# Mutations in a minibinder against a bacterial Aha1-like domain

The target is a bacterial protein containing an Activator of Hsp90 ATPase homologue 1/2-like C-terminal domain. The site spans helices rich in aromatic and polar residues, a strand bearing a tryptophan, and several loops with acidic side chains.

Target sequence: MTTLFGSLTRVGSGFDLDFERILATDVDDLWNAVTDRDRLGRWMAPYTGDLVLGGTWHALGDDGGVWCSGTVTECEPPHRFVTTWHAVEESPTVLTVTVDAVPEGARLRLHHEGVQSIYYGPGWQTYLEQLDDLLGASPASVTDPTRAAGAGWDERYGQLQPEWEERFGALRD

Starting binder, a helical minibinder of 64 residues: MSEEELELLERAKRAYIKYNPEVAKPKSVLDLTDEHLEAAVRSPAFHRVYPNFAELFYNYLRRR

Folding the sequences together gives this model.
Amino acid sequence: MTTLFGSLTRVGSGFDLDFERILATDVDDLWNAVTDRDRLGRWMAPYTGDLVLGGTWHALGDDGGVWCSGTVTECEPPHRFVTTWHAVEESPTVLTVTVDAVPEGARLRLHHEGVQSIYYGPGWQTYLEQLDDLLGASPASVTDPTRAAGAGWDERYGQLQPEWEERFGALRD
Amino acid sequence: MSEEELELLERAKRAYIKYNPEVAKPKSVLDLTDEHLEAAVRSPAFHRVYPNFAELFYNYLRRR
């Protein structure tokens, strides 16, 4: 059995998604890792544009094509930003990321509103596990011992997908 | 199925063919079978870019 560290809640016609991670680093480093394009490229995807208030950004796939874009609508460094999240072929959604100091390091909270697919769950968990690899998960953070060392995105996502479907699939009804 | 739903399903099928060259043997959306759509629902690479289309395929298949 895998360990899931995120949750979905049905809200209207869509879902809200929540994750929390505690990383073995400080607030400034975690903030940089989630807002700096070069850092994002190391654990998530290549980004272009600006991750600052009013800035527009694009996330690139392996072929250089844009798969998501957004505009940062709130930004309070080094603690919080809100951005629209507009994946290709979808309606825009809203992503909120909060960073706080805690005794065990730095805490990330991710809240994604209005998604129309439970598959954002395993997607975000896969990315956040890669963030754990970059910064070090705190011992206070829940981790999944069944995760294969060195697993790439596709392999890990494929492991998570059926578990997210089992736990949250009934919300589709 | 409404005309709008059929058009959305067609768009999802085109995205799957374009994104996943291994299924490029179908020359059009008309050549995609339920087995292809089942494979798309299980394709992490497809989900990474098109999570809503993956959900659409899942819903389509479970109603059949």
């Amino acid at each position: 059995m895998t360990t899931l560290f995120g949750s979905l809640t049905r809200v209207g016609s869509g879902f809200d998604l929540d994750f929390e991670r505690i990383l073995a680093t400080d607030v400034d480093d975690l903030w940089n890792a989630v807002t700096d394009r070069d850092r994002l490229g190391r654990w998530m995807a290549p980004y272009t544009g600006d991750l600052v208030l009013g800035g527009t950004w694009h996330a690139l796939g392996d072929d250089g094509g844009v798969w998501c874009s957004g505009t940062v609508t709130e930004c309070e460094p080094p603690h919080r930003f809100v951005t629209t999240w507009h994946a290709v072929e979808e309606s825009p959604t809203v992503l909120t990321v909060t960073v706080d100091a805690v005794p065990e390091g730095a805490r990330l909270r991710l809240h994604h509103e209005g998604v129309q697919s439970i598959y954002y769950g395993p997607g975000w968990q896969t990315y956040l596990e890669q963030l754990d690899d970059l910064l070090g998960a705190s011992p206070a953070s829940v981790t999944d011992p069944t995760r294969a060392a060195g697993a790439g995105w596709d392999e890990r996502y494929g492991q998570l997908q059926p578990e997210w479907e089992e736990r949250f699939g009934a919300l589709r009804d | 199925m409404s005309e709008e739903e059929l058009e959305l399903l067609e768009r999802a099928k085109r995205a799957y063919i374009k994104y996943n060259p291994e299924v490029a043997k179908p020359k059009s959306v008309l050549d995609l079978t339920d087995e292809h759509l089942e494979a798309a629902v299980r394709s992490p690479a497809f989900h990474r870019v098109y999570p809503n289309f993956a959900e659409l395929f899942y819903n389509y298949l479970r109603r059949r």

All structures and outcomes here come from model predictions rather than experiments. Each candidate carries one mutation in the binder and is compared with the parent, the best design up to that point.

## p.Glu55Ala

Per the model, binding after p.Glu55Ala moves sharply downward relative to the parent. Binder Glu55, in helix 5, hydrogen-bonds to target Ser117 and the Ile118 backbone, forms a salt bridge with Arg172, and rests against Tyr119. Alanine's methyl group can make none of these polar interactions, which may be why the candidate cannot be placed reliably on the target.

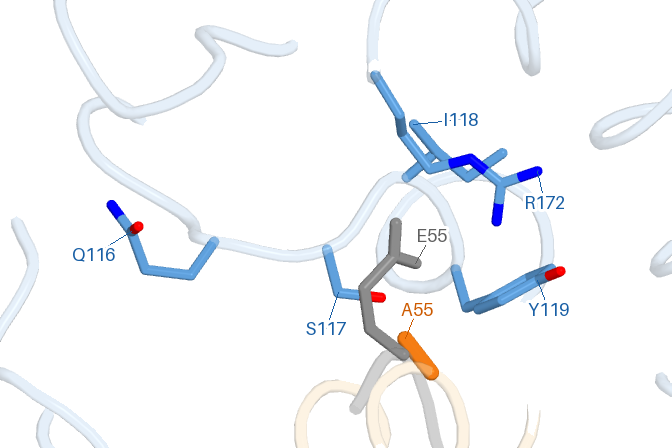
Binder p.Glu55Ala near target Ser117, Ile118, Tyr119 and Arg172, with the old side chain in gray, the new one in orange and target residues in blue. These views use one predicted model apiece and draw its polar contacts as dashes; some don't hold up in repeat predictions, and the text doesn't count them.

## p.Arg42Pro

Consider p.Arg42Pro. Relative to the parent, predicted affinity is greatly lowered. Binder Arg42, in helix 3, only grazes target Gln161, yet the proline candidate has no dependable bound arrangement. So small a contact hardly explains the loss. Proline lacks a backbone amide hydrogen and may distort the helix, displacing binder Val41, whose backbone hydrogen-bonds to target Gln161.

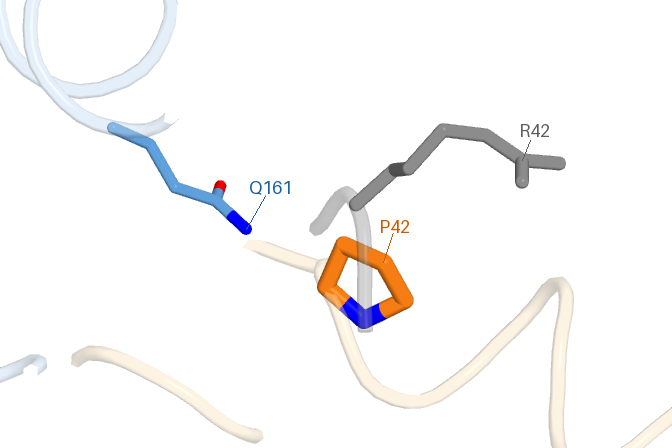
Binder p.Arg42Pro, laid onto the parent's pose, beside target Gln161.

## p.Arg62Ile

Per the model, p.Arg62Ile probably leaves affinity about where it is. Binder Arg62, in helix 5, forms a salt bridge with Asp173, the target's terminal residue, whereas isoleucine makes no lasting contact. An ion pair between two chain ends is likely to be mobile and exposed to water, and so worth little. The parent is retained.

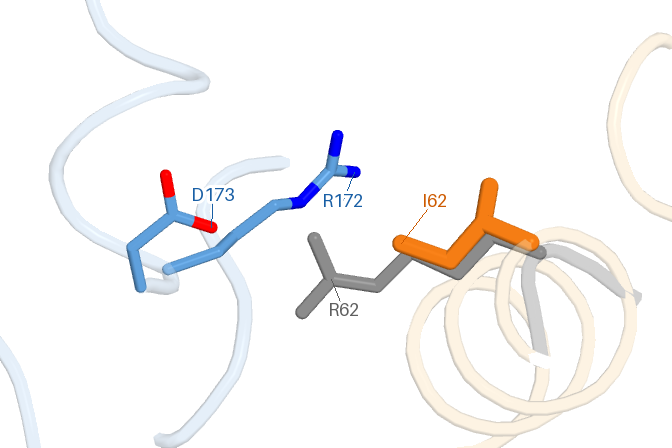
Binder p.Arg62Ile near target Arg172 and Asp173.

## p.Tyr58Gln

With p.Tyr58Gln, the binder's predicted hold on the target loosens greatly. Binder Tyr58, in helix 5, lies against target Arg172, and with glutamine the model finds no convincing placement. An aromatic ring offers arginine a broad face that a flexible amide cannot match. It may also steady Arg172 for the salt bridge with binder Glu55.

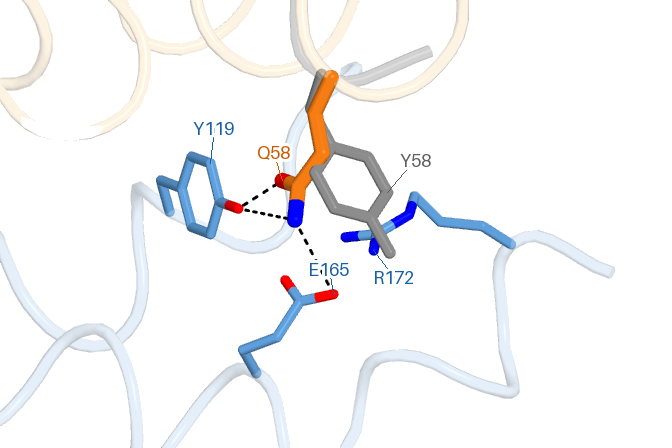
Binder p.Tyr58Gln with target Tyr119, Glu165 and Arg172.

## p.Glu55Ile

Per the model, binding after p.Glu55Ile falls far below that of the parent. As with alanine, the bound arrangement becomes uncertain. Isoleucine supplies more bulk but cannot replace glutamate's bonds to target Ser117, Ile118 and Arg172. Together, the two candidates suggest that this position depends on polar chemistry, for which hydrophobic surface is no substitute.

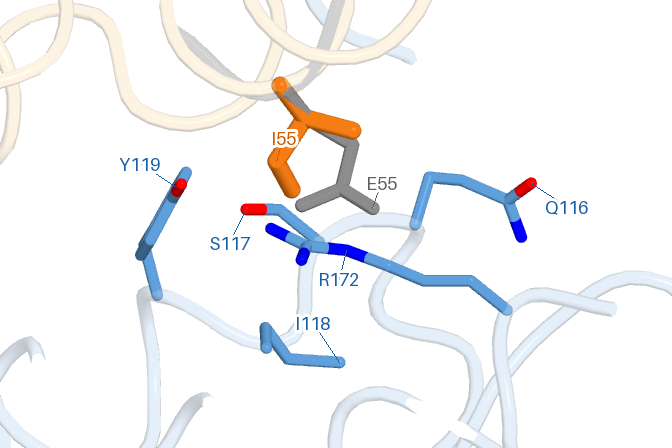
Binder p.Glu55Ile, laid onto the parent's pose, near target Ser117, Ile118, Tyr119 and Arg172.

## p.Asn52Tyr

Consider p.Asn52Tyr. Predicted affinity is raised, and this candidate becomes the parent. Binder Asn52, in helix 5, touches target Glu90 and Gln116 and makes side-chain and backbone hydrogen bonds with Glu90. Tyrosine gives up those bonds but still rests against both residues.

Elsewhere, binder Pro44 gains a backbone hydrogen bond to target Trp153, and binder His47 loses contact with target Gln161. The larger ring may cover the target loops better, or the benefit may come from a small shift in how the binder sits.

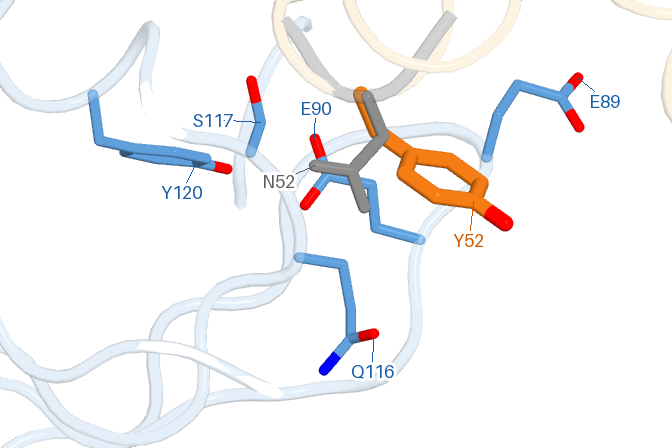
Binder p.Asn52Tyr with target Glu89, Glu90, Gln116, Ser117 and Tyr120.

## p.His47Asn

Per the model, p.His47Asn probably boosts affinity, and it is carried forward alongside Tyr52. Binder His47, in helix 4, touches target Tyr119 and Tyr157 and hydrogen-bonds to the latter. Asparagine keeps both interactions with Tyr157 but leaves Tyr119.

Binder Val41 now meets target Tyr119, while binder Arg42 gains a hydrogen bond to target Gln161 and a salt bridge with Glu165. Binder Glu55 loses its packing against target Arg172 but keeps the salt bridge. The smaller side chain plausibly lets helix 3 settle closer to the target.

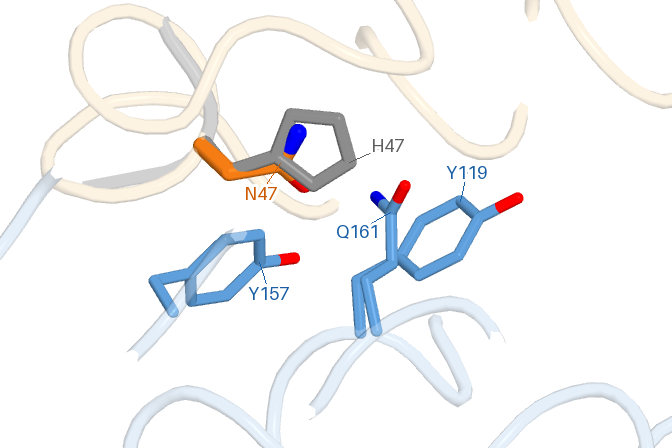
Binder p.His47Asn with target Tyr119, Tyr157 and Gln161.

## p.Val49Ile

With p.Val49Ile, the modelled hold on the target is essentially unchanged. Binder Val49, in helix 4, sits against the ring of target Trp67, and isoleucine does the same. Both are branched and hydrophobic, and the extra carbon apparently finds nothing more to engage. Valine stays.

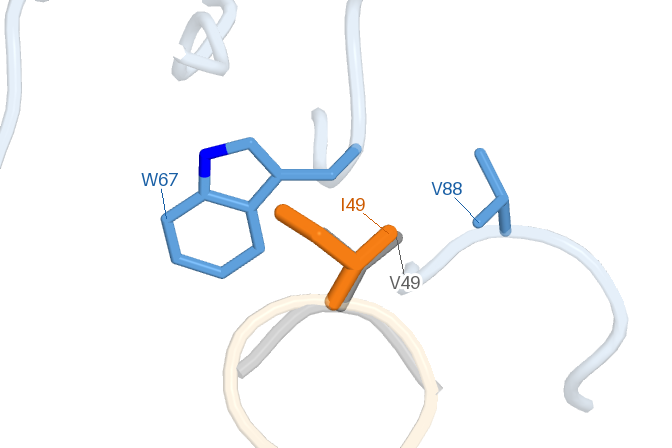
Binder p.Val49Ile near target Trp67 and Val88.

## p.Arg11Glu

Per the model, binding after p.Arg11Glu moves downward relative to the parent. Binder Arg11 reaches from helix 1 to form a salt bridge with target Glu89. Glutamate removes that attraction and puts two negative charges close together. Either effect could account for the decline, and arginine is kept.

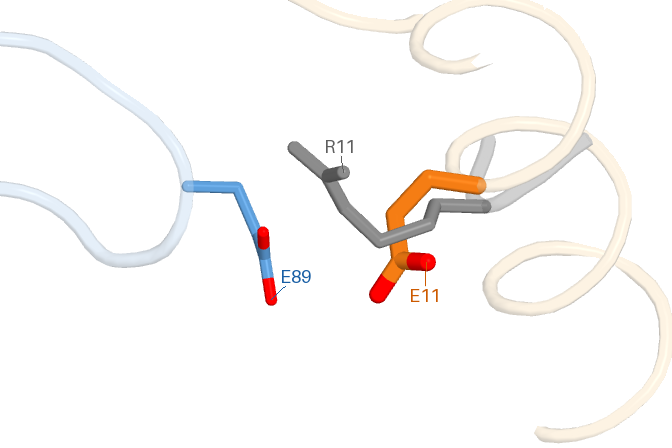
Binder p.Arg11Glu beside target Glu89.

## p.Pro51Arg

Consider p.Pro51Arg. Predicted affinity drops far below the parent's. Binder Pro51, at the start of helix 5, nestles against target Tyr119 and Tyr120 and makes a backbone hydrogen bond to Ser117. The arginine candidate has no well-defined position on the target. Proline's compact ring suits aromatic neighbors and fixes the local backbone, whereas a long, charged side chain probably fits this space poorly.

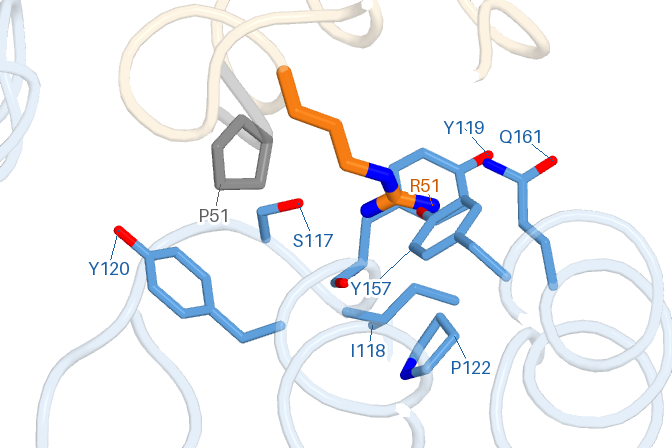
Binder p.Pro51Arg, laid onto the parent's pose, near target Ser117, Tyr119, Tyr120 and Tyr157.

## p.Pro26Tyr

Per the model, p.Pro26Tyr probably strengthens binding, and the candidate becomes the parent, now carrying Tyr26, Asn47 and Tyr52. Binder position 26 lies in a loop, where neither proline nor tyrosine makes persistent contact with the target. The contacts therefore do not explain the gain. An effect on the binder's own fold is possible but unproven.

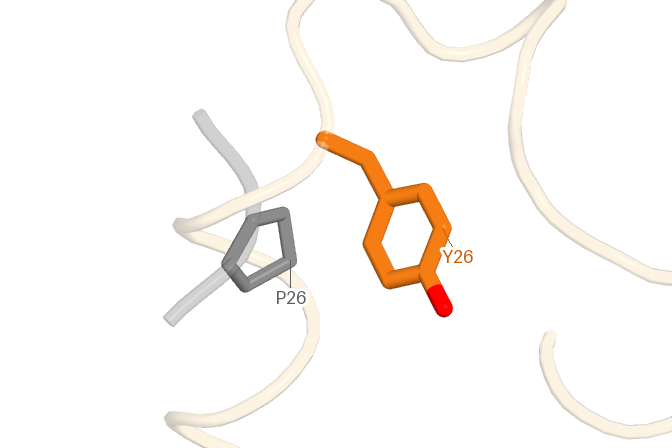
Binder p.Pro26Tyr, with no target residue close enough to be drawn.

## p.Lys18Gln

With p.Lys18Gln, the predicted hold on the target stays about the same. In this parent, binder Lys18 in helix 1 forms a salt bridge with target Asp63, which neutral glutamine only brushes. Binder Arg48 also loses a hydrogen bond to the backbone of target Met44. Neither interaction seems essential, but the mutation offers no advantage and is not adopted.

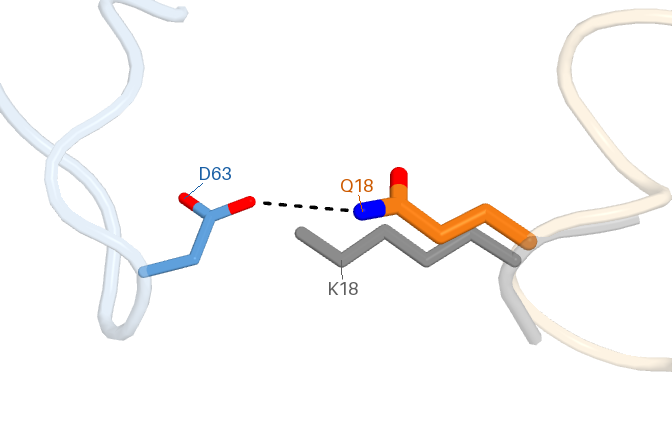
Binder p.Lys18Gln beside target Asp63.

## p.Arg48Gln

Per the model, binding after p.Arg48Gln moves neither up nor down appreciably. Binder Arg48, in helix 4, hydrogen-bonds to target Tyr127 and the Met44 backbone and lies along Trp153. Glutamine keeps the Tyr127 bond and the Trp153 contact but no longer reaches Met44. Positive charge thus appears dispensable here. The parent keeps arginine.

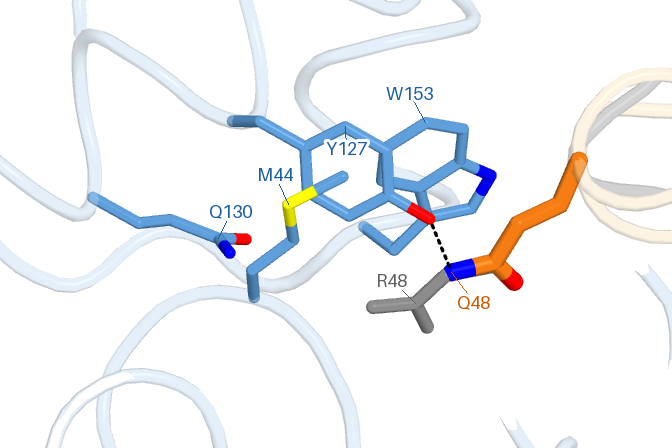
Binder p.Arg48Gln with target Met44, Tyr127, Gln130 and Trp153.

## p.Phe53Leu

Consider p.Phe53Leu. Predicted affinity is neither clearly raised nor lowered. Binder Phe53, in helix 5, leans on target Glu89, and leucine preserves this contact. A sizable nonpolar side chain seems sufficient, whether or not it is aromatic. Phenylalanine is retained.

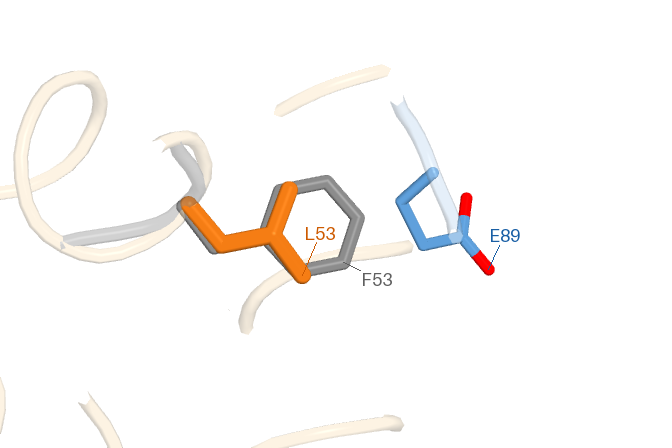
Binder p.Phe53Leu beside target Glu89.

## p.Arg48Lys

Per the model, p.Arg48Lys probably has little effect on affinity, and the parent stands. Lysine keeps the charge and touches target Tyr127 and Trp153, but makes neither of arginine's hydrogen bonds, to Tyr127 or the Met44 backbone. Arginine, glutamine and lysine all lie against Trp153, which suggests that this packing matters more than any particular polar bond.

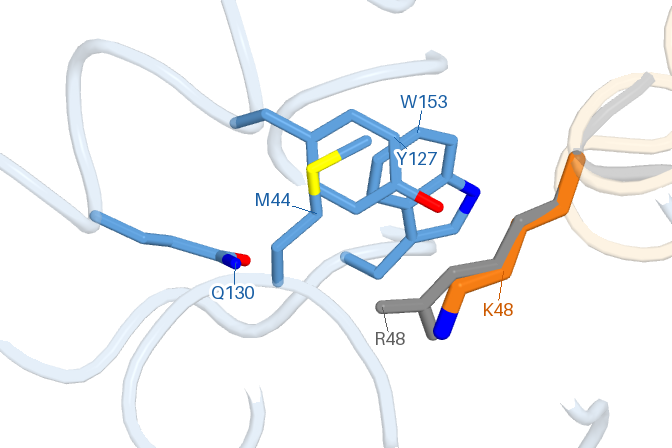
Binder p.Arg48Lys with target Met44, Tyr127, Gln130 and Trp153.

## p.Tyr50Pro

With p.Tyr50Pro, the binder's predicted grip weakens greatly. Binder Tyr50, in the loop between helices 4 and 5, rests on target Val88 and Glu89. Proline touches both and adds Glu90, while binder Phe46 gains contacts with target Tyr120, Gly123 and Tyr127.

However, binder Arg42 loses its salt bridge with target Glu165, and target Tyr157 loses both its packing with binder Pro44 and its hydrogen bond with binder Asn47. A second proline directly before binder Pro51 may reshape the loop and tilt the neighboring helices. The new contacts apparently do not compensate, and tyrosine stays.

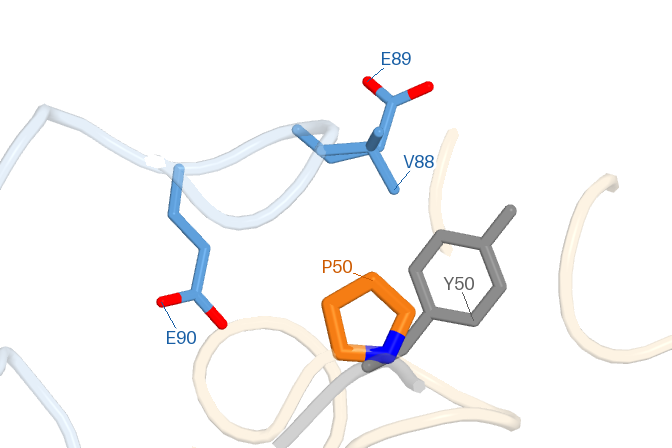
Binder p.Tyr50Pro with target Val88, Glu89 and Glu90.

## The resulting design

The best design overall combines p.Asn52Tyr, p.His47Asn and p.Pro26Tyr. It is predicted to bind far better than the starting binder, and its interface is modelled with confidence.

Final sequence: MSEEELELLERAKRAYIKYNPEVAKYKSVLDLTDEHLEAAVRSPAFNRVYPYFAELFYNYLRRR

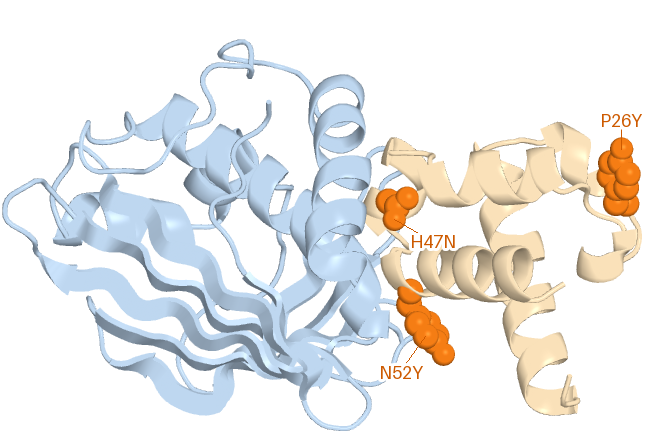
The whole final complex, with the target in pale blue, the binder in pale orange and side chains that differ from the start as orange spheres.

## What this target wants from a binder

The predictions favor an interface carried by binder helices 4 and 5 and the loop between them, supported by helix 3. Binder position 55 calls for glutamate to engage target Ser117, the Ile118 backbone and Arg172, with tyrosine at binder position 58 also resting on Arg172. Binder Pro51 suits target Tyr119 and Tyr120, and binder Tyr50 covers target Val88 and Glu89.

Tyrosine is favored over asparagine at binder position 52, against target Glu90 and Gln116. At binder position 47, a small amide that bonds to target Tyr157 is preferred to histidine, and accompanies fuller contact between binder Arg42 and target Gln161 and Glu165. Arginine at binder position 11 complements target Glu89. Tyrosine is also favored at binder position 26, for reasons the interface does not reveal.

Other binder positions are more tolerant. Position 48 accepts arginine, glutamine or lysine against target Trp153, position 49 takes valine or isoleucine against target Trp67, and position 53 takes phenylalanine or leucine. The salt bridges from binder positions 18 and 62 can each be lost at little predicted cost.

The predictions argue against nonpolar residues at binder position 55, glutamine at 58, arginine at 51, a negative charge at 11, and proline at 42 or 50.